The target is cytochrome c-552 from Thermaceae.

Target sequence: MKRTLMAFLLLGGLALAQADGAKIYAQCAGCHQQNGQGIPGAFPPLAGHVAEILAKEGGREYLILVLLYGLQGQIEVKGMKYNGVMSSFAQLKDEEIAAVLNHIATAWGDAKKVKGFKPFTAEEVKKLRAKKLTPQQVLAERKKLGLK

Starting binder sequence: QSQLQELDRAFRKQKRKFEREMREGPSAELNAYAMRIYRNLGEALKNYAEEEMSKEDQRELAELFRELEKETDAKKAAELLTEILEIMKERAQ

Folding the sequences together gives this model.
């Protein structure tokens, strides 16, 4: 009787958000929405699509490049075309970019679909900051992965 | 229809959020964040109009889209988007 009540209290008392990643995602949610589903035809989903990207060799690096340098041009996600501009977030610190990518990868179950997923690190971001790509070159990186 | 309704809903939600945040602590940073979202919503609406609406309707909206492209104040951008969406929703029926 009393032991069953303790289990409920433990489950209800611990809701720790990844404070930096979730807080930074608030800047993205206006377009990609809080649930990561985007708006069909206007803003591509992240939920589910991030797993598809991470399954590709080079997918982690591509995601970092999108945040560092933006993305411009036509892509296809889950059979729907998107054509526009995602602005660079290069003003974010390396650890902030890693944190928001970790939020994106985990908030909707994508990381669980990827064997051997490891959290993004600030060192990965720092390495790619030297590439200095244009948003069109980031689209070319997407195409190299075999993504549409 | 469904895409236009979703864009309208996203805009209204963002407008309420921006207005609340500006009352609590106005800043150039908040204006810049809102402008990023409003420009992207405007681009999506322009694409919708080009794909789904008549040339007459597109001409009606053209000045409003041009004004939005030049706008840097998020409050004024929201007023333009409100007007654009009202016209587009009326014409979509």
């Amino acid at each position: 009787m009393k032991r069953t009540l303790m289990a409920f209290l433990l489950l209800g008392g611990l809701a720790l958000a990844q404070a930096d990643g979730a807080k930074i995602y608030a800047q993205c949610a206006g377009c990609h929405q809080q649930n990561g589903q985007g708006i069909p035809g206007a803003f591509p989903p992240l939920a589910g699509h991030v797993a598809e990207i991470l399954a590709k060799e080079g997918g982690r690096e591509y995601l970092i490049l999108v945040l560092l340098y933006g993305l411009q041009g036509q892509i296809e996600v889950k059979g729907m075309k998107y054509n526009g501009v995602m602005s660079s977030f290069a003003q974010l610190k390396d650890e902030e970019i890693a944190a928001v990518l970790n939020h994106i990868a985990t908030a909707w179950g994508d990381a669980k679909k990827v064997k051997g997923f490891k959290p993004f690190t600030a060192e990965e971001v720092k390495k790619l900051r030297a590439k200095k790509l244009t948003p069109q070159q980031v689209l070319a990186e997407r195409k190299k992965l075999g993504l549409k | 229809q469904s895409q236009l309704q979703e864009l309208d809903r996203a805009f209204r939600k963002q407008k309420r959020k921006f207005e609340r945040e500006m009352r609590e602590g106005p800043s150039a940073e908040l204006n810049a964040y809102a402008m990023r979202i409003y420009r992207n919503l405007g681009e999506a609406l322009k694409n919708y109009a080009e794909e789904e609406m008549s040339k007459e309707d597109q001409r009606e909206l053209a000045e409003l889209f041009r004004e939005l492209e030049k706008e840097t104040d998020a409050k004024k951008a929201a007023e333009l988007l409100t007007e654009i969406l009202e016209i587009m929703k009326e014409r979509a029926q």

None of the binders described here has been made or assayed, and all structures and effects on binding are computed predictions.

The first candidate combines the binder mutations Y33W, N40D and A44M, all in helix 2, and ranks level with the starting design. The binder shifts, and its residue 33 moves from target Q27 to G30. D40 exchanges the asparagine's contacts with target C31 and F43 for contact with V85 and hydrogen bonds to S87, while M44 reaches target F43, G84 and V85 instead of A42. Despite further gains elsewhere, the rearrangement brings no net benefit, and the starting design remains the reference, the best design so far.

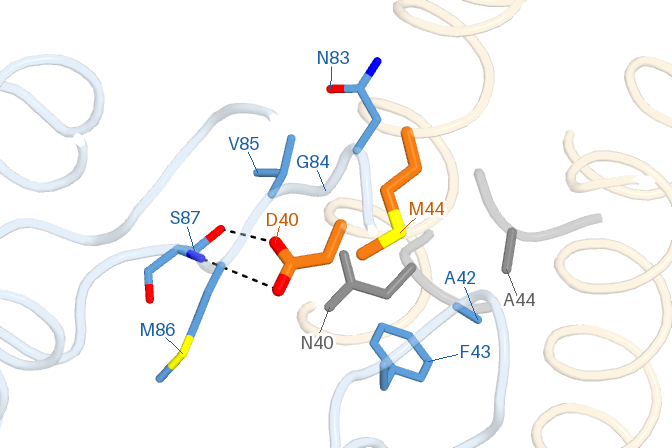
N40D and A44M near target F43, V85 and S87, with old side chains in gray, new ones in orange and target residues in blue. Dashes in these pictures mark polar contacts in a single prediction; the text counts only contacts that most of the models share.

E6D, K13F and Q14M, in helix 1, together come out behind in the prediction. In the reference, binder E6 only grazes target I39 and P40, binder Q14 grazes target G30, and binder K13 has no stable partner. The candidate cannot be placed reliably, and these marginal contacts do not explain why.

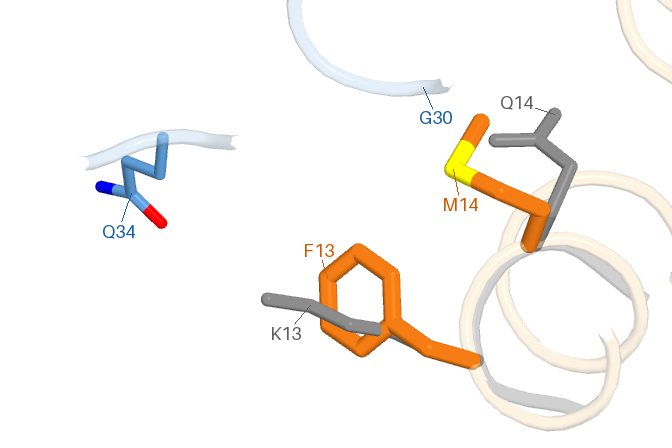
K13F and Q14M laid onto the reference pose, with target G30 and Q34.

Y33W alone leaves the ranking essentially unchanged. Tryptophan rests against target Q27 just as tyrosine does, so the larger ring appears to add nothing, and it is not kept.

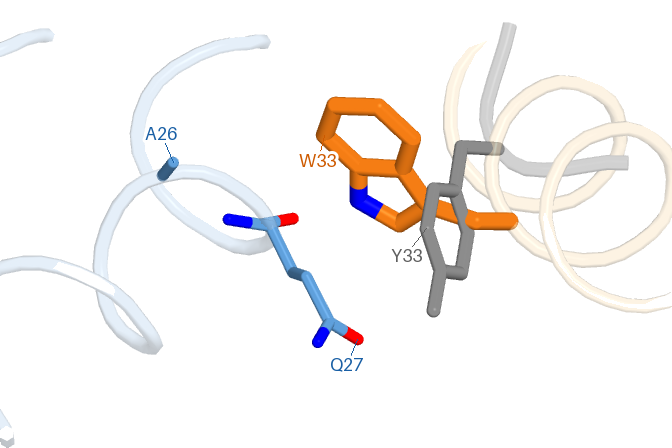
Y33W beside target A26 and Q27.

With L41Y, in helix 2, the design ranks far higher. Leucine contacts target F43, whereas tyrosine keeps that contact, lies against target G30 and hydrogen bonds to its backbone. Glycine has no side chain to shield its main chain, and tyrosine plausibly suits this site by offering a ring to the neighboring phenylalanine and a hydroxyl to the accessible backbone. This candidate becomes the reference.

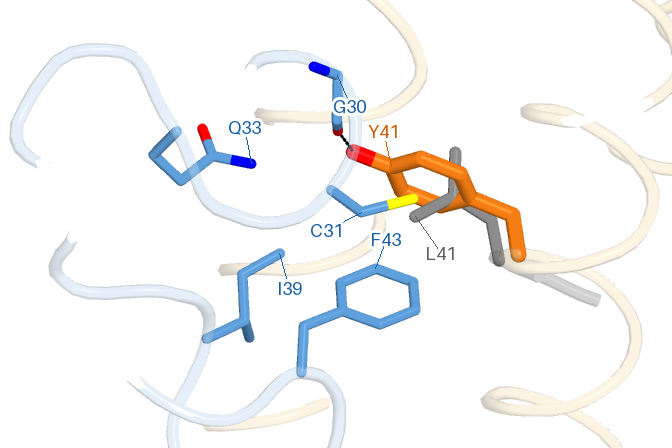
L41Y among target G30, C31, I39 and F43.

A10H, R36W and Y41A are jointly predicted to be severely damaging. In the reference, binder A10 lightly touches target Q33 and I39, and binder R36 lies along target S87 and F89. No dependable pose emerges for the candidate. Removing the ring and hydrogen bond of binder Y41 is a likely cause, although the two bulkier replacements may contribute.

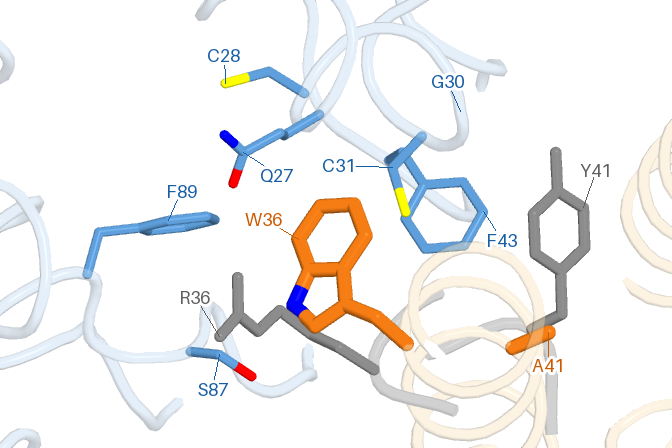
R36W and Y41A with target G30, F43, S87 and F89.

A candidate carrying E6D, L7D and E43Q falls far behind the reference, and its position on the target is uncertain. Binder E6 and E43 make only glancing contacts beforehand, but L7, in helix 1, sits against the nonpolar target residues I39, A42 and F43. Burying a charged aspartate there would be costly, which makes L7D the leading suspect, though it is not tested alone.

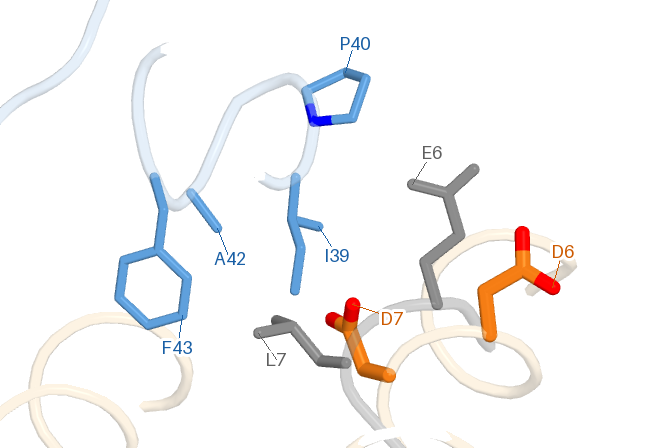
L7D and E6D laid onto the reference pose, with target I39, P40, A42 and F43.

The combination of Q14H, Y33E and N47Q comes out ahead in the prediction. Where glutamine only brushes target G30, H14 hydrogen bonds to that backbone and contacts target C31 and F43. E33 gives up the tyrosine's contact with target Q27 and its hydrogen bond to the A26 backbone, and Q47 loses the hydrogen bond to the target N83 backbone. As the pose shifts, binder E6, A10 and R36 engage target P40, I39 and S87 respectively, while binder L7 leaves target A42 and F43. The polar histidine ring may outweigh the losses, but its share cannot be separated. All three mutations pass into the new reference.

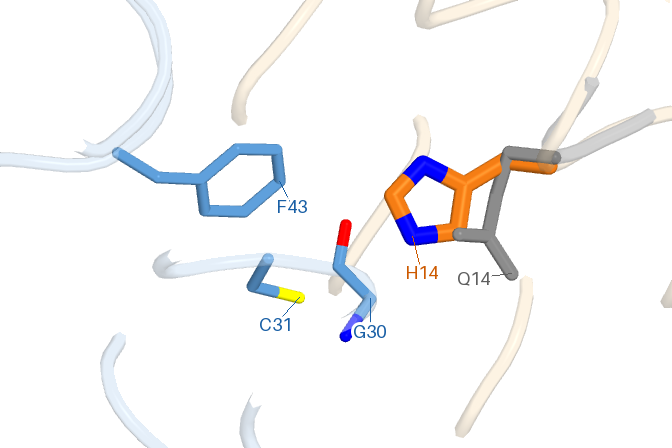
Q14H with target G30, C31 and F43, the old binder laid onto the new pose.

Introducing Q3L, K13R and N40M makes the design rank far lower. In the reference, binder Q3 hydrogen bonds to the backbone of target P40, and binder N40 to that of target V85 while also touching F43 and G84. Binder K13 has no steady contact. Leucine and methionine cannot replace these amide hydrogen bonds, which may be why no convincing pose is found in this sequence context.

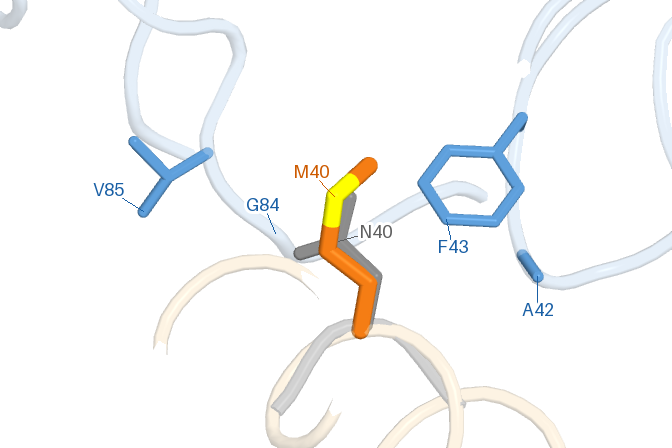
N40M laid onto the reference pose, with target A42, F43, G84 and V85.

On its own, E43L is predicted to be strongly damaging. The glutamate, in helix 2, rests against target N83, whereas leucine only skims N83, G84 and V85. In this arrangement, leucine seems to surrender a polar neighbor without finding a snug nonpolar one, although so small a change in contacts hardly accounts for the size of the drop.

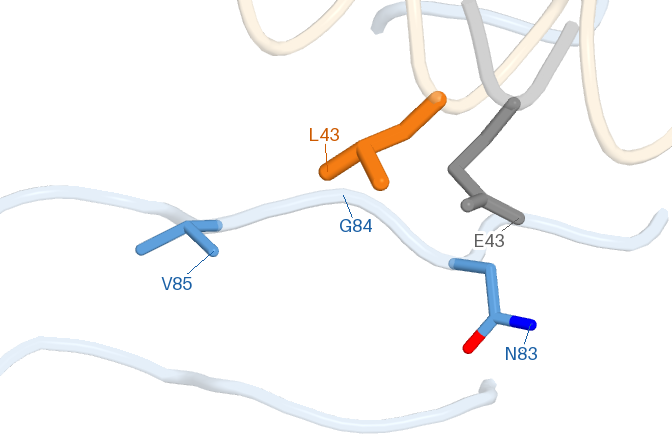
E43L beside target N83, G84 and V85.

A10L, H14M and N40V together rank far below the reference, with no trustworthy placement on the target. They enlarge the binder alanine facing target I39 and remove the side chains that hydrogen bond to the backbone at target G30 and V85. Either crowding or the loss of these polar anchors could be responsible.

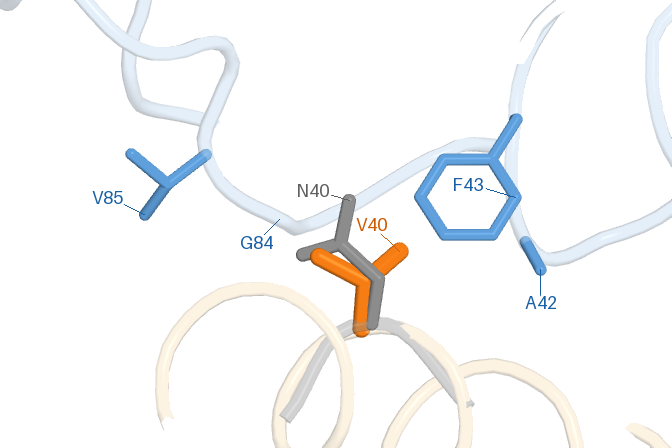
N40V laid onto the reference pose, with target A42, F43, G84 and V85.

For E6D, A44G and Q47R, the prediction puts the candidate far behind. In the reference, binder E6 meets target P40, binder A44 fits against target G41 and A42, and binder Q47 lies loosely near target G41, M80 and K81. Glycine removes a contacting methyl group and tends to destabilize helices, but the candidate's pose is unresolved and no single mutation can be blamed.

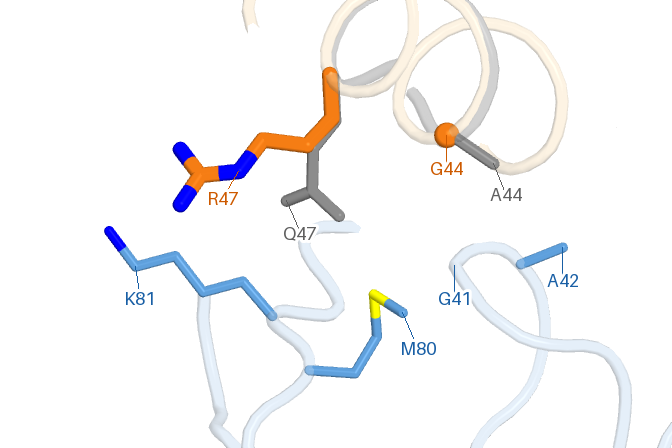
Q47R and A44G laid onto the reference pose, with target G41, A42, M80 and K81.

The candidate with Q3A, I37V and E43M ranks lower. A3 loses the hydrogen bond to the target P40 backbone, while V37 and M43 retain their respective target partners, F43 and N83. Binder Y41 gains a contact with target I39, apparently too little to offset the lost bond or subtler changes in fit.

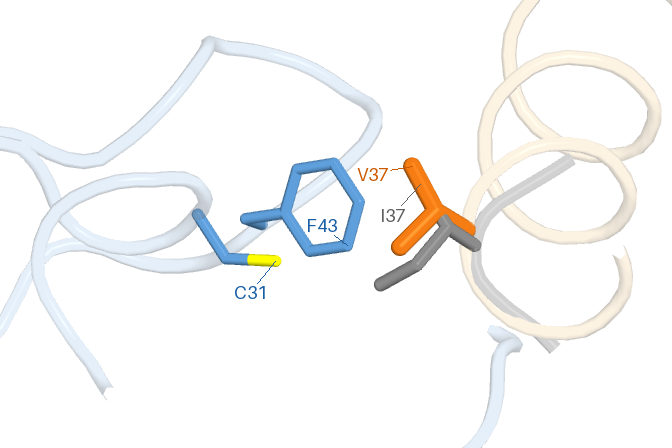
I37V beside target C31 and F43.

N40M by itself comes out far behind. The residue abandons target F43, G84 and the hydrogen bond to V85, and settles against target P40 in a shifted pose. Binder L7 regains target F43, but binder E6, A10 and H14 lose their contacts with target P40, I39 and C31 respectively. This suggests that the asparagine helps hold the reference in its orientation.

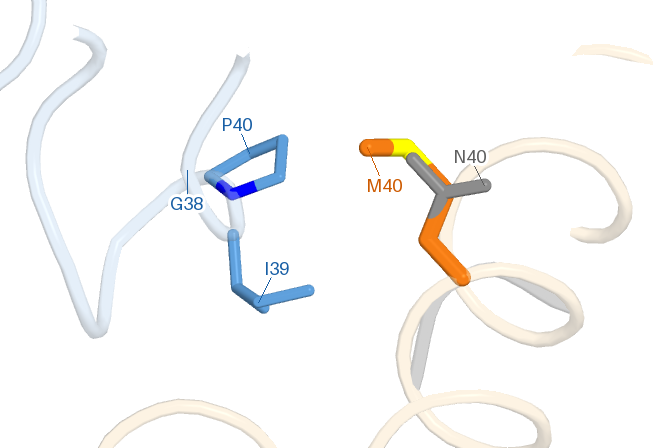
N40M with target G38, I39 and P40, the old binder laid onto the new pose.

The single mutation H14K is predicted to be highly damaging. Histidine hydrogen bonds to the target G30 backbone and lies against C31 and F43, whereas lysine scarcely engages G30 and C31. A flexible, charged chain appears to be a poor substitute for a compact ring on this largely nonpolar patch.

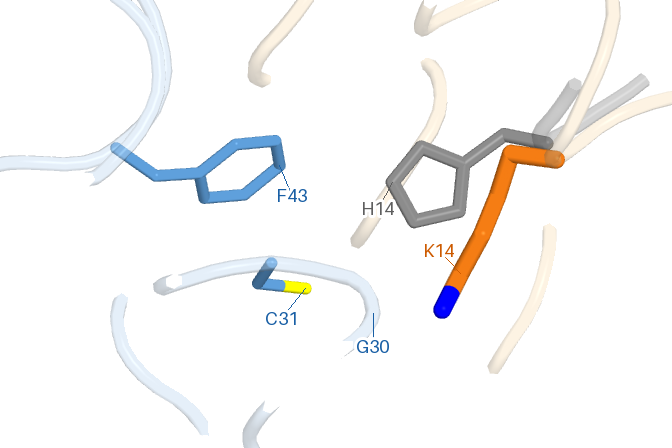
H14K beside target G30, C31 and F43.

When Q3L, N40M and E43L are made together, the candidate ranks higher and becomes the reference. L3 trades the hydrogen bond to target P40 for contact with G41. M40 lies against target C31 and F43, giving up G84 and V85, and L43 moves from target N83 to V85. In the shifted pose, binder L7 recovers target A42 and F43, and binder E33 meets target Q27, while binder E6, H14 and R36 lose their links to target P40, C31 and S87 respectively.

Since N40M and E43L each rank far lower alone, the effects are not additive. One interpretation is that methionine releases target V85 and leucine takes it up, so that the mutations jointly support a more hydrophobic arrangement. The poor result for Q3L and N40M with K13R, where binder E43 remains, fits this reading, but whether Q3L is needed is untested.

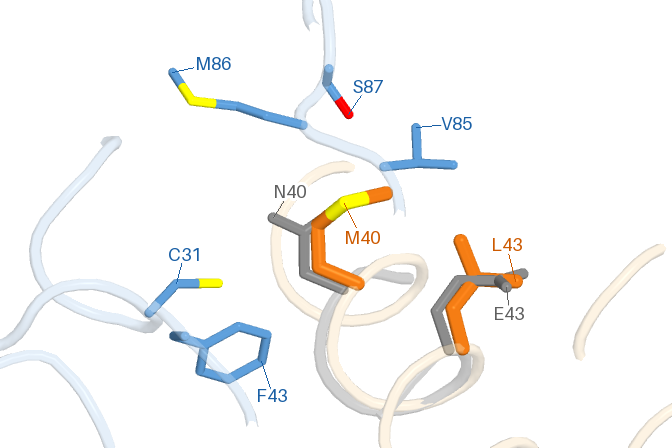
N40M and E43L with target C31, F43 and V85, the old binder laid onto the new pose.

This candidate is the best design overall. It carries Q3L, Q14H, Y33E, N40M, L41Y, E43L and N47Q, ranks far above the starting design, and has a confidently predicted interface.

Final binder sequence: QSLLQELDRAFRKHKRKFEREMREGPSAELNAEAMRIYRMYGLALKQYAEEEMSKEDQRELAELFRELEKETDAKKAAELLTEILEIMKERAQ

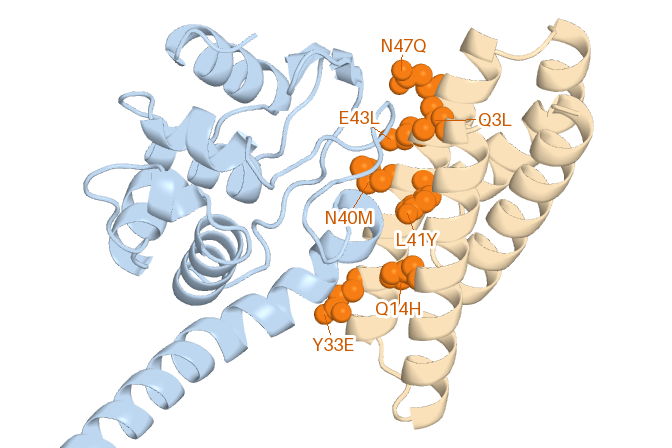
The whole final complex, with the target in pale blue, the binder in pale orange and side chains that differ from the start as orange spheres.

Against this target, the predictions favor a binder that surrounds target F43 with nonpolar groups and hydrogen bonds to the backbone of target G30. Tyrosine at binder position 41 does both and is the best-supported single choice. Around it, binder L7 covers target I39, A42 and F43, binder I37 meets target G30, and the small binder A44 fits against target F43. Methionine at binder position 40 and leucines at 3 and 43 are favored as a set, extending the contact across target C31, G41 and V85. Without that set, the polar N40 and E43 are preferred. Binder position 33, beside target Q27, need not be aromatic, and histidine is preferred to lysine at 14, though that comparison precedes the final shift in pose.

The predictions disfavor introducing M40 or L43 alone. On the weaker evidence of combined mutations, they also argue against a charge at binder position 7, glycine at 44, and removal of the tyrosine ring at 41.